Editing a nanobody against a Fructilactobacillus restriction subunit

The target is restriction endonuclease subunit S from Fructilactobacillus, possibly just one domain of it.

Target sequence: MELNEEKTDLFPEIRFHDFSENWQRQKLNDVTINLDKLRVPITKNRRRAGDTPYYGANGIQDYVTGFTHKGKLILIAEDGASDLNDYPIQLVTGKIWVNNHAHILAPKEQIAHHSFIGNSLKNVDIKSYLTGAGRAKLNKGALEKIALTMPSFSEQEKIGTLFEKINQVITVKKRKLELLHPFKVLPHQWLSRTLIDCN

Starting nanobody: QVQLVESGGGLVQAGDSLRLSCAASGRTFSIFVMGWFRQAPGKERERVASIWSDDGDTDYADSVKGRFTISRDNAKRTLYLQMNTLKPEDTAVYYCAAFTRSGSAYWGQGTQVTVSS

Folding the sequences together gives this model.
Amino acid sequence: MELNEEKTDLFPEIRFHDFSENWQRQKLNDVTINLDKLRVPITKNRRRAGDTPYYGANGIQDYVTGFTHKGKLILIAEDGASDLNDYPIQLVTGKIWVNNHAHILAPKEQIAHHSFIGNSLKNVDIKSYLTGAGRAKLNKGALEKIALTMPSFSEQEKIGTLFEKINQVITVKKRKLELLHPFKVLPHQWLSRTLIDCN
Amino acid sequence: QVQLVESGGGLVQAGDSLRLSCAASGRTFSIFVMGWFRQAPGKERERVASIWSDDGDTDYADSVKGRFTISRDNAKRTLYLQMNTLKPEDTAVYYCAAFTRSGSAYWGQGTQVTVSS
């Protein structure tokens, strides 16, 4: 079985003008800070209602008073993922409460850009890192070994910022199209050509 | 590159107060959250209180809210935990922790707090 590593491009075919260096393979553990130790599970009957989103494996489960984490964070399901082929990954900013069913990562300052890392993880086959026969689990050891191909921080910033802007545009167009008729998601190829044209 | 040293633990009676201190040294400018954790015998380590460097935001475990206060003295590079109205269930080893933007978590060696009924 040939793995994704043999097919990973170290040079994107389409990139911002002033970047020429090879992208490097990095382990998630080397570019993020794991904040799982700050997690607090609480049962529904002990939760106090509030404005803070309470996260589990698949996203927001409730809104509570208080918080466990604050900042620009990436949540990845540990267990209980509802769809292993569309693995639950949340990019969040602000105050949140996280239970023990999602891993919490903060990008290392000046090494990993929040939007770049979060969107890159969505393209990783997380299913291949899972353990367990019944209830599949992404344990901390496997999480730490997830490989990403990454450019310099400044290139990550440009790519990540463009992702943020395009996601805003996609959201607006989806709302307009929902008022008129159903719509399809924009392809990755369109994003890559936009990056070239902007230089 | 951060060292944390706790002090102020001891044996006290229910209803008493104690103040724990955590002296931080080394490259402390990269710390973005500090906290107090505790571990009772046979139990998992649990968060007691946290304080965030950007604006001093705090949060507390429900079991200590209203009784414990976390604070920092930036000039002394010291984290405090004021523990009032102590109960026997507060008996634990208390740990200071610091999380840095460079990706390391640092822990102290712990200080014992024992509350007699």
């Amino acid at each position: 079985m040939e793995l994704n590593e043999e097919k990973t491009d170290l040079f994107p075919e389409i990139r911002f003008h002033d970047f020429s260096e090879n992208w490097q393979r990095q382990k998630l553990n080397d570019v993020t800070i794991n904040l799982d130790k700050l997690r607090v599970p609480i049962t529904k009957n002990r939760r106090r209602a509030g404005d803070t989103p309470y996260y589990g494996a698949n996203g927001i489960q409730d809104y509570v008073t208080g918080f466990t984490h604050k900042g620009k964070l990436i949540l990845i399901a540990e267990d209980g993922a509802s769809d292993l082929n569309d693995y639950p990954i949340q990019l969040v900013t602000g105050k949140i409460w996280v239970n023990n069913h999602a891993h919490i990562l903060a990008p290392k300052e000046q090494i990993a850009h929040h939007s770049f890392i979060g969107n890159s993880l969505k393209n990783v086959d997380i299913k291949s890192y899972l353990t367990g026969a019944g209830r599949a689990k992404l344990n901390k050891g496997a999480l730490e070994k997830i490989a990403l191909t990454m450019p310099s921080f400044s290139e990550q910033e440009k790519i990540g910022t463009l992702f943020e802007k395009i996601n805003q545009v996609i959201t607006v167009k989806k709302r307009k199209l929902e008022l008129l008729h159903p719509f399809k998601v924009l392809p990755h190829q369109w994003l890559s050509r936009t990056l070239i044209d902007c230089n | 590159q951060v060292q944390l040293v706790e002090s102020g633990g001891g044996l006290v009676q229910a209803g008493d107060s104690l103040r724990l201190s955590c002296a931080a040294s080394g490259r402390t400018f990269s710390i973005f959250v500090m906290g107090w954790f505790r571990q009772a015998p046979g139990k998992e380590r649990e968060r007691v209180a946290s304080i965030w460097s950007d604006d001093g935001d705090t949060d507390y475990a429900d079991s200590v809210k209203g009784r414990f206060t976390i604070s920092r003295d930036n000039a002394k590079r010291t984290l405090y935990l004021q523990m009032n109205t102590l109960k026997p269930e507060d008996t634990a080893v208390y740990y200071c922790a610091a999380f840095t933007r460079s990706g390391s978590a640092y822990w102290g060696q712990g200080t014992q707090v024992t509350v007699s009924s």

Numbering runs sequentially along each chain, without an antibody scheme. The target's site combines a hydrophobic stretch (Leu35, Leu38, Val40), the segment from Phe67 to Lys70, and charged residues including Lys37, Lys95, Lys108 and Glu109. All structures and outcomes here are computed, so gains and losses reflect predicted interface quality and not measured affinity. Each step edits the best design so far, initially the starting nanobody, and is compared with it.

Step 1 is F99L+R101Y, in CDR3. The binder's Phe99 packs on target Leu35 and Leu38, while its Arg101 meets target Glu109 through packing, a salt bridge and a backbone hydrogen bond. The variant scores below the start and has no reliable pose. A smaller hydrophobic side chain and a lost charge could each be responsible.

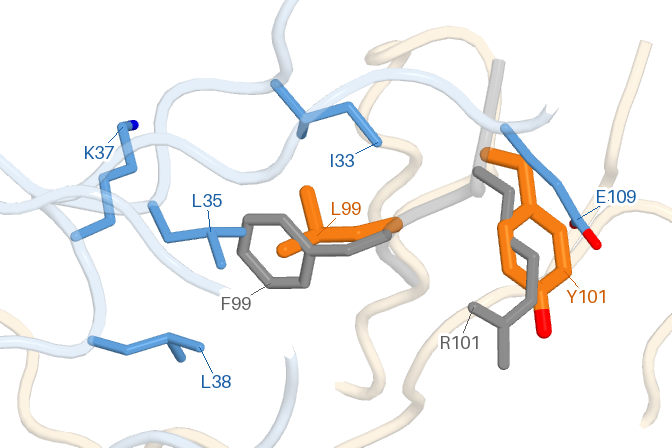
F99L+R101Y near target Leu35, Leu38 and Glu109, with old side chains gray, new ones orange and target residues blue. Each close-up shows one of several predicted models, with close polar atoms joined by dashes; only those that persist from model to model count as bonds in the text.

Step 2 combines W52E+G103Y. The binder's Trp52, in CDR2, lies against target Phe67, His69 and Lys70, and its Gly103, in CDR3, grazes target Ile33 and Lys108. The result is a predicted loss, with uncertain placement. Removing a broad ring and adding bulk at a glycine are both plausible causes.

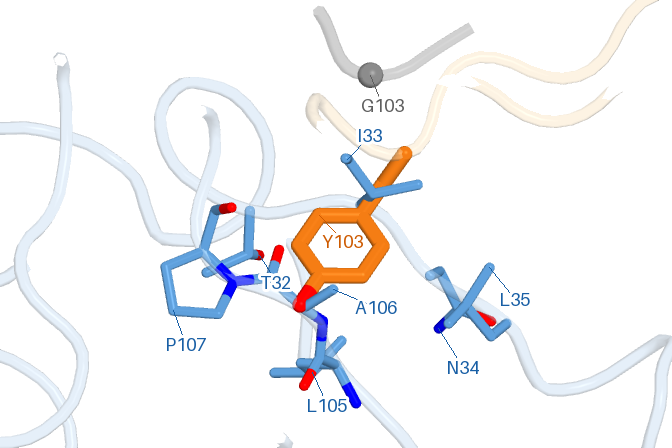
G103Y overlaid on the earlier pose, near target Ile33, Asn34 and Leu35.

Step 3, T58I, changes a CDR2 threonine that only brushes target Phe67. It scores below the start, and no dependable pose emerges. So faint a contact does not explain the loss.

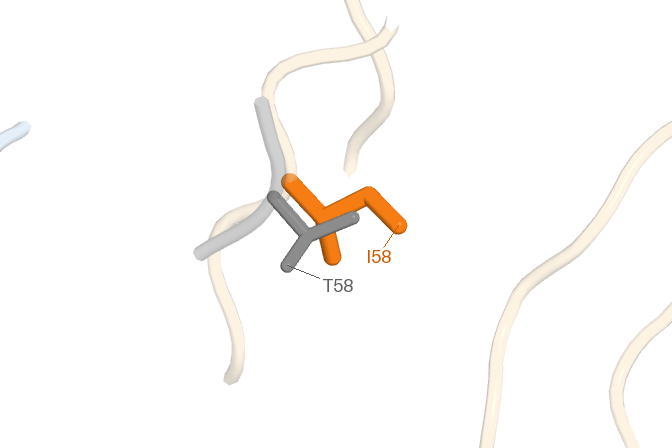
T58I, with no target residue close enough to draw.

In step 4, V33L+W52D, the binder gives up a CDR1 valine that just reaches target Leu38, along with the tryptophan on target Phe67, His69 and Lys70. A predicted loss follows, with the pose unresolved. Aspartate might pair with the lysine but probably cannot replace the ring's packing, although the leucine may also contribute.

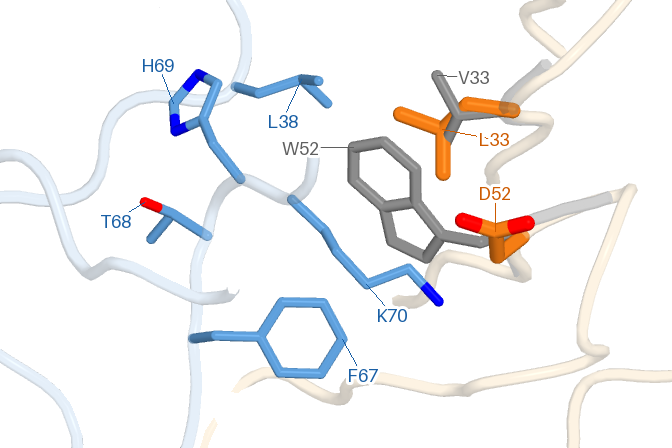
V33L+W52D overlaid on the earlier pose, near target Leu38, Phe67 and Lys70.

Step 5 tries S102W, at a CDR3 serine in light contact with target Lys108. The design scores below the start and cannot be placed with confidence. Tryptophan may be too large here, though the old contact offers little evidence.

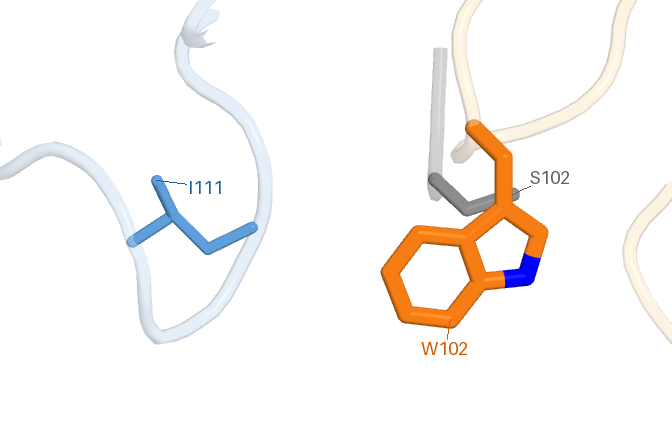
S102W near target Ile111.

Step 6 is W52L alone, replacing the binder's ring against target Phe67, His69 and Lys70. This is a predicted loss, without a trustworthy pose. Leucine is still hydrophobic, so the patch seems to need the breadth or flat aromatic face of tryptophan.

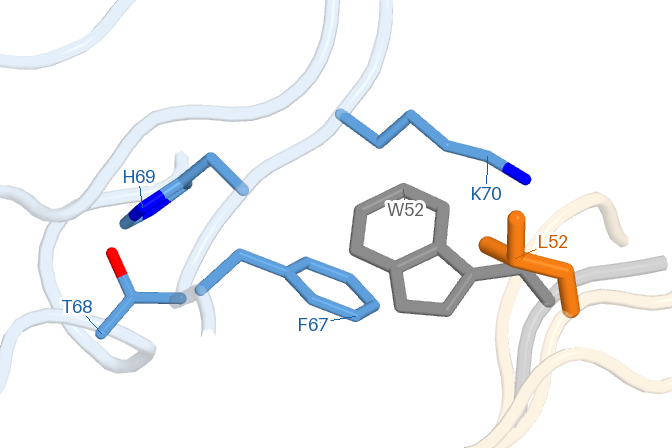
W52L overlaid on the earlier pose, near target Phe67, His69 and Lys70.

Step 7 isolates R101Y, at the binder arginine paired with target Glu109. It scores below the start, leaving the binding mode unclear. Tyrosine can keep a backbone hydrogen bond, so the missing charge or the stiffer shape is the likelier cause. This edit could account for step 1 without any effect from F99L.

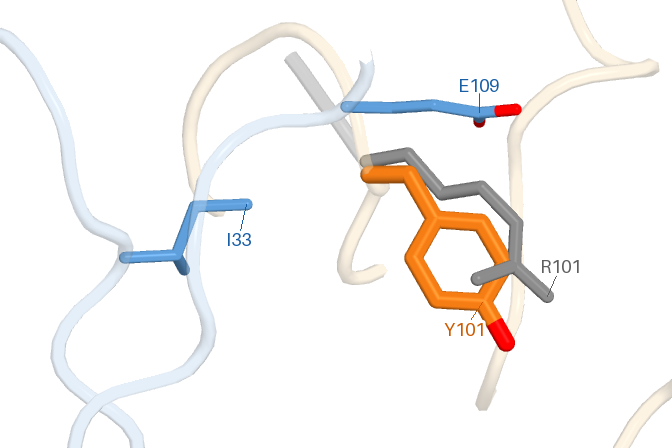
R101Y near target Ile33 and Glu109.

Step 8, G103L, adds a side chain where the binder skims target Ile33 and Lys108. The outcome is a predicted loss with no settled pose. Glycine may allow a close approach or a backbone turn that leucine, like tyrosine earlier, would hinder.

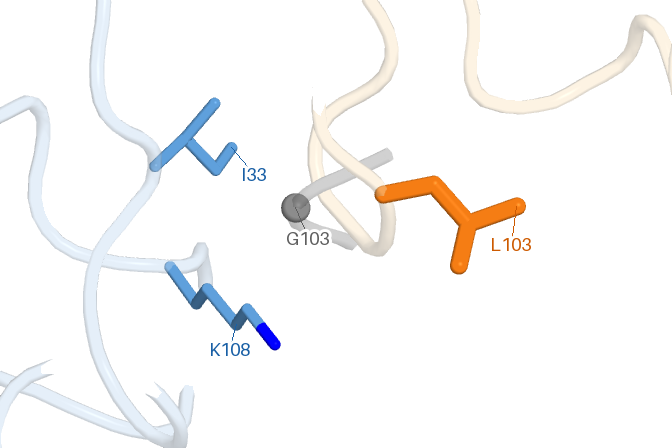
G103L near target Ile33 and Lys108.

Step 9 makes S102N+G103L, at neighbouring binder residues that both sit lightly against target Lys108, with the glycine also near target Ile33. The pair scores below the start, and its position is uncertain. Asparagine does not rescue the leucine, and its own effect is unknown.

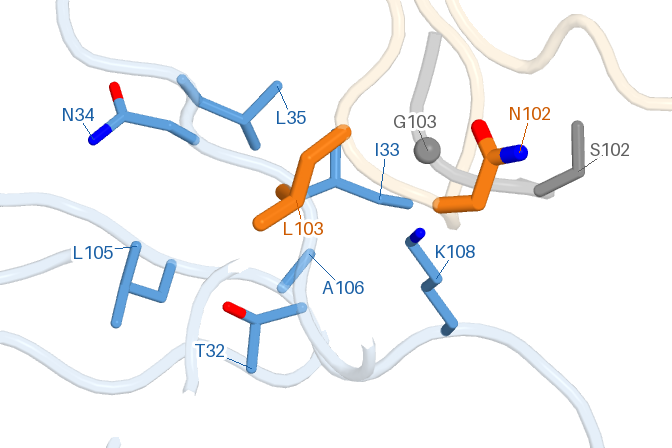
S102N+G103L overlaid on the earlier pose, near target Ile33, Asn34 and Lys108.

Step 10 turns to CDR1 with F32H, where the binder's phenylalanine rests on target Leu35. The change brings a predicted loss and no convincing pose. Histidine keeps a ring but is smaller and more polar, which probably suits a leucine surface less well.

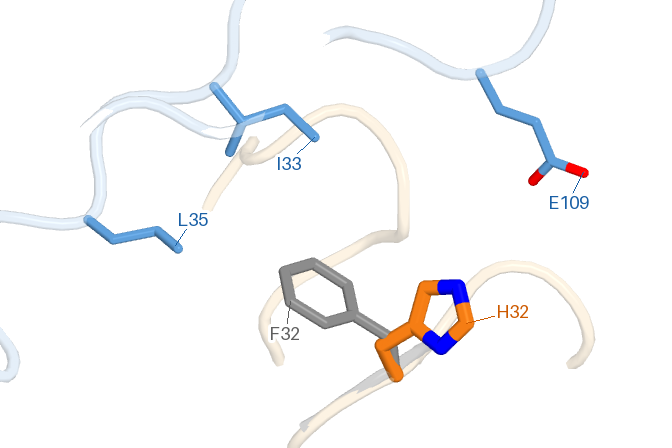
F32H overlaid on the earlier pose, near target Ile33, Leu35 and Glu109.

Step 11 is D57V, at a CDR2 aspartate that forms salt bridges with target Lys70 and Lys95. The variant scores below the start, with no reliable placement. Valine cannot balance the lysines, which suggests that the negative charge matters.

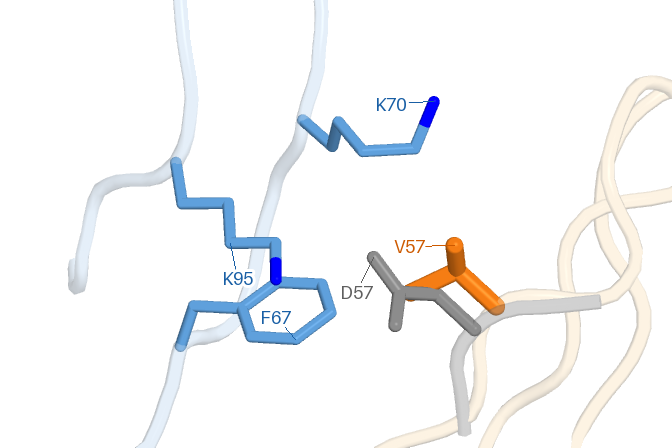
D57V near target Phe67, Lys70 and Lys95.

Step 12, F99E+S102H, replaces the binder's phenylalanine on target Leu35 and Leu38 and its serine beside target Lys108. It is a predicted loss, and the pose is undetermined. Burying a carboxylate against leucines would be costly, but the histidine's share cannot be separated.

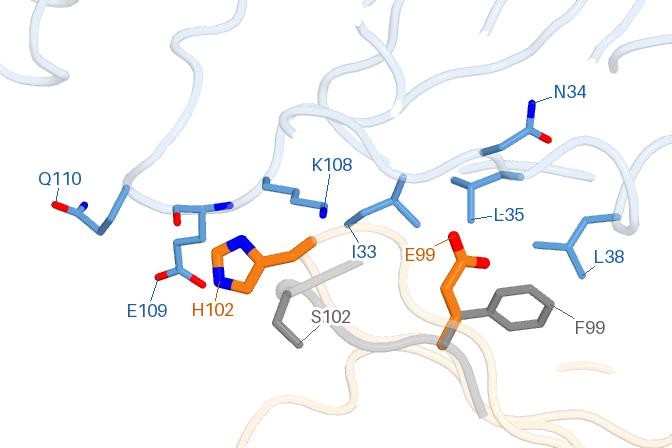
F99E+S102H overlaid on the earlier pose, near target Leu35, Leu38 and Lys108.

Step 13 makes S104G, at a CDR3 serine with no consistent target contact. It scores above the start and becomes the best design so far. The new glycine only grazes target Ile33, too little to explain the gain. Extra backbone freedom may help the loop settle.

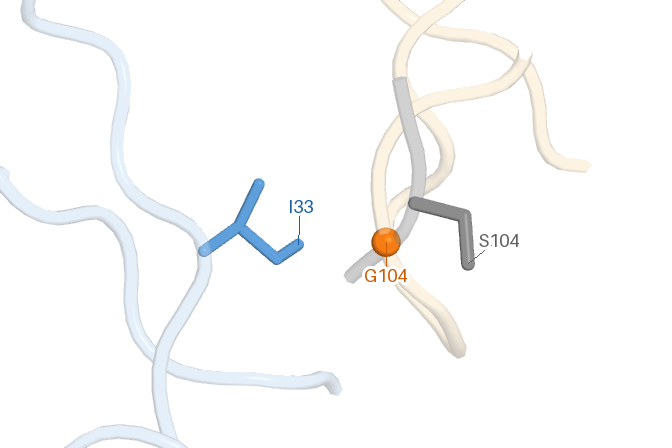
S104G near target Ile33.

Step 14 adds F99T to the S104G design, in which the binder's Phe99 packs on target Leu35. The predicted loss is large, and no credible pose remains. As a single edit, it points to this position directly: a short, polar threonine probably leaves the hydrophobic surface uncovered.

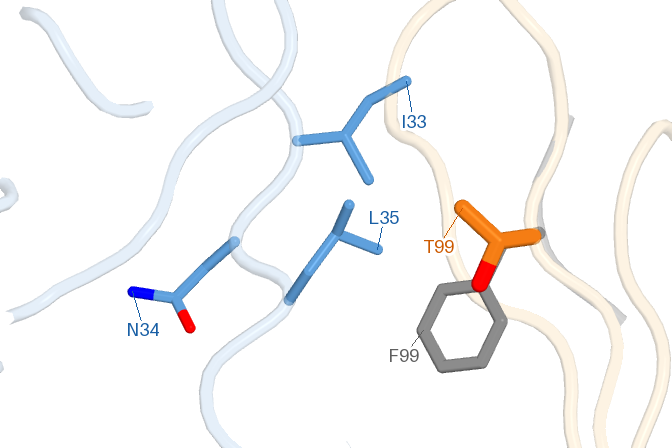
F99T overlaid on the earlier pose, near target Ile33, Asn34 and Leu35.

Step 15 tries D57W. The binder's aspartate now lies against target Phe67 as well as pairing with target Lys70 and Lys95. The edit scores below the best design so far. Tryptophan packs on target Gly66 and Phe67, but the salt bridges disappear, and the binder's Trp52 loses a contact with target Leu38. As with valine, hydrophobic surface seems a poor exchange for the charge.

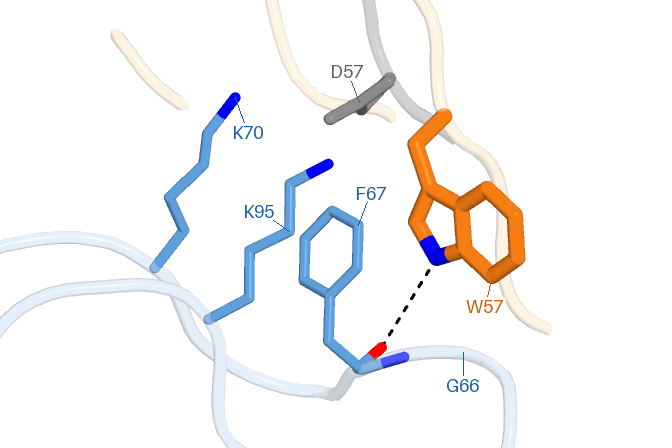
D57W near target Gly66, Phe67, Lys70 and Lys95.

Step 16 is D59M, at a CDR2 aspartate that at this stage only brushes target Phe67 and Trp97. The predicted gain is large, and the edit joins S104G in the best design so far. Methionine packs on target Val40, and the binder's framework Arg47 gains hydrogen bonds to the backbone of target Leu38 and Thr68. A flexible, nonpolar side chain probably suits these surroundings better than an unpaired charge, and may let the framework sit closer. The binder's Trp52 loses its contact with target Leu38 here too, so that contact appears dispensable.

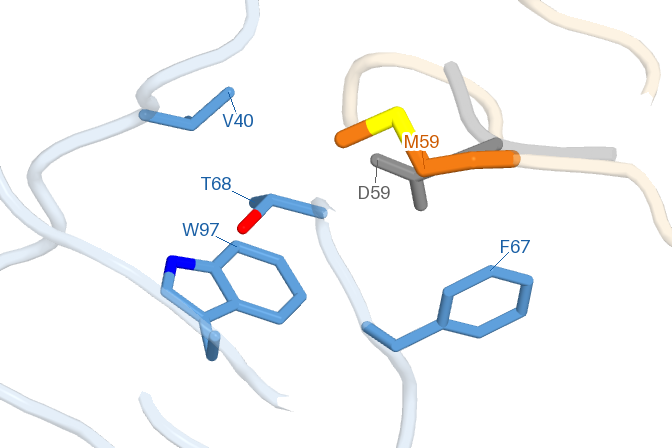
D59M near target Val40, Phe67, Thr68 and Trp97.

Step 17 applies W52D alone to this design, where the binder's tryptophan still covers target Phe67, His69 and Lys70. It scores far below the best design so far and yields no dependable pose. Together with the leucine and glutamate variants, this suggests that neither a smaller hydrophobic group nor an acid can stand in for the ring.

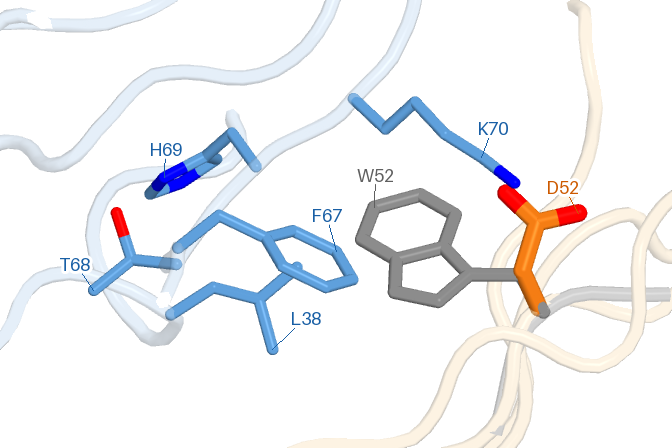
W52D overlaid on the earlier pose, near target Phe67, His69 and Lys70.

Step 18 pairs F99Y+T100S in CDR3. The binder's Phe99 packs on target Leu35 and Leu38, and its Thr100 lightly touches target Ile33. The pair scores above the best design so far and is kept. Tyrosine lies on the same leucines and serine keeps the faint contact, so the contacts do not explain the gain, and neither edit can take the credit alone. Unlike the other replacements tried at position 99, tyrosine preserves the aromatic ring.

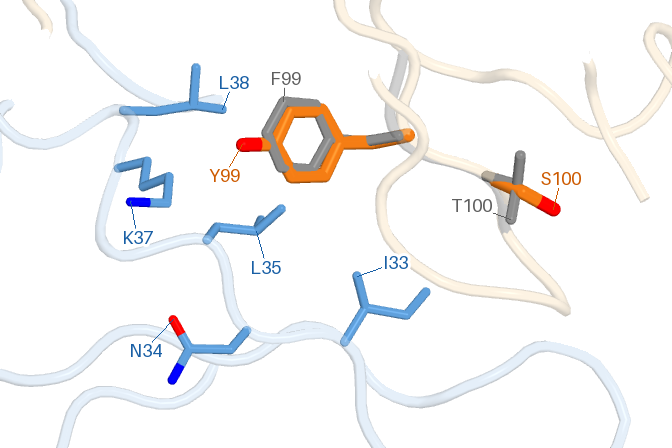
F99Y+T100S near target Ile33, Leu35, Lys37 and Leu38.

The overall best design carries D59M+F99Y+T100S+S104G. It scores far above the start, and its interface is predicted with confidence.

Final nanobody: QVQLVESGGGLVQAGDSLRLSCAASGRTFSIFVMGWFRQAPGKERERVASIWSDDGDTMYADSVKGRFTISRDNAKRTLYLQMNTLKPEDTAVYYCAAYSRSGGAYWGQGTQVTVSS

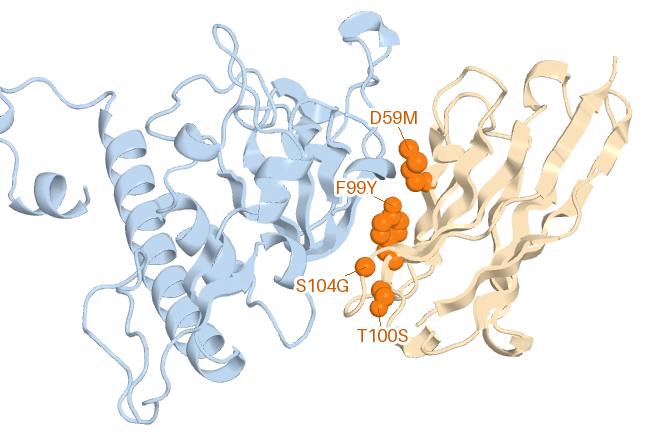
The final complex, with the target pale blue, the binder pale orange and side chains that differ from the start as orange spheres.

For this target, the predictions favor aromatic packing flanked by complementary charge. The binder's position 52 does best as tryptophan, spread across target Phe67 to Lys70. Position 99 favors phenylalanine or tyrosine on target Leu35 and Leu38, and position 32 favors phenylalanine over histidine on target Leu35. The binder's Asp54, Asp55 and Asp57 pair with target Lys70, and Asp57 also reaches target Lys95, though only that aspartate was edited. Arginine is preferred to tyrosine at binder position 101, where packing and a backbone hydrogen bond with target Glu109 persist in the final model, although the salt bridge does not.

The binder's framework also contributes, though it was never edited: Phe37 and Trp107 pack on target Lys37, and Arg47 bonds to the backbone of target Leu38 and Thr68. Methionine is favored over aspartate at binder position 59, even though its packing on target Val40 is not evident in the final model. Small residues appear to suit binder positions 102 to 104, with glycine at 103 and 104. The predictions argue against adding bulk at 102 or 103, removing the rings at 52 or 99, and trading the charge at 57 for hydrophobic surface.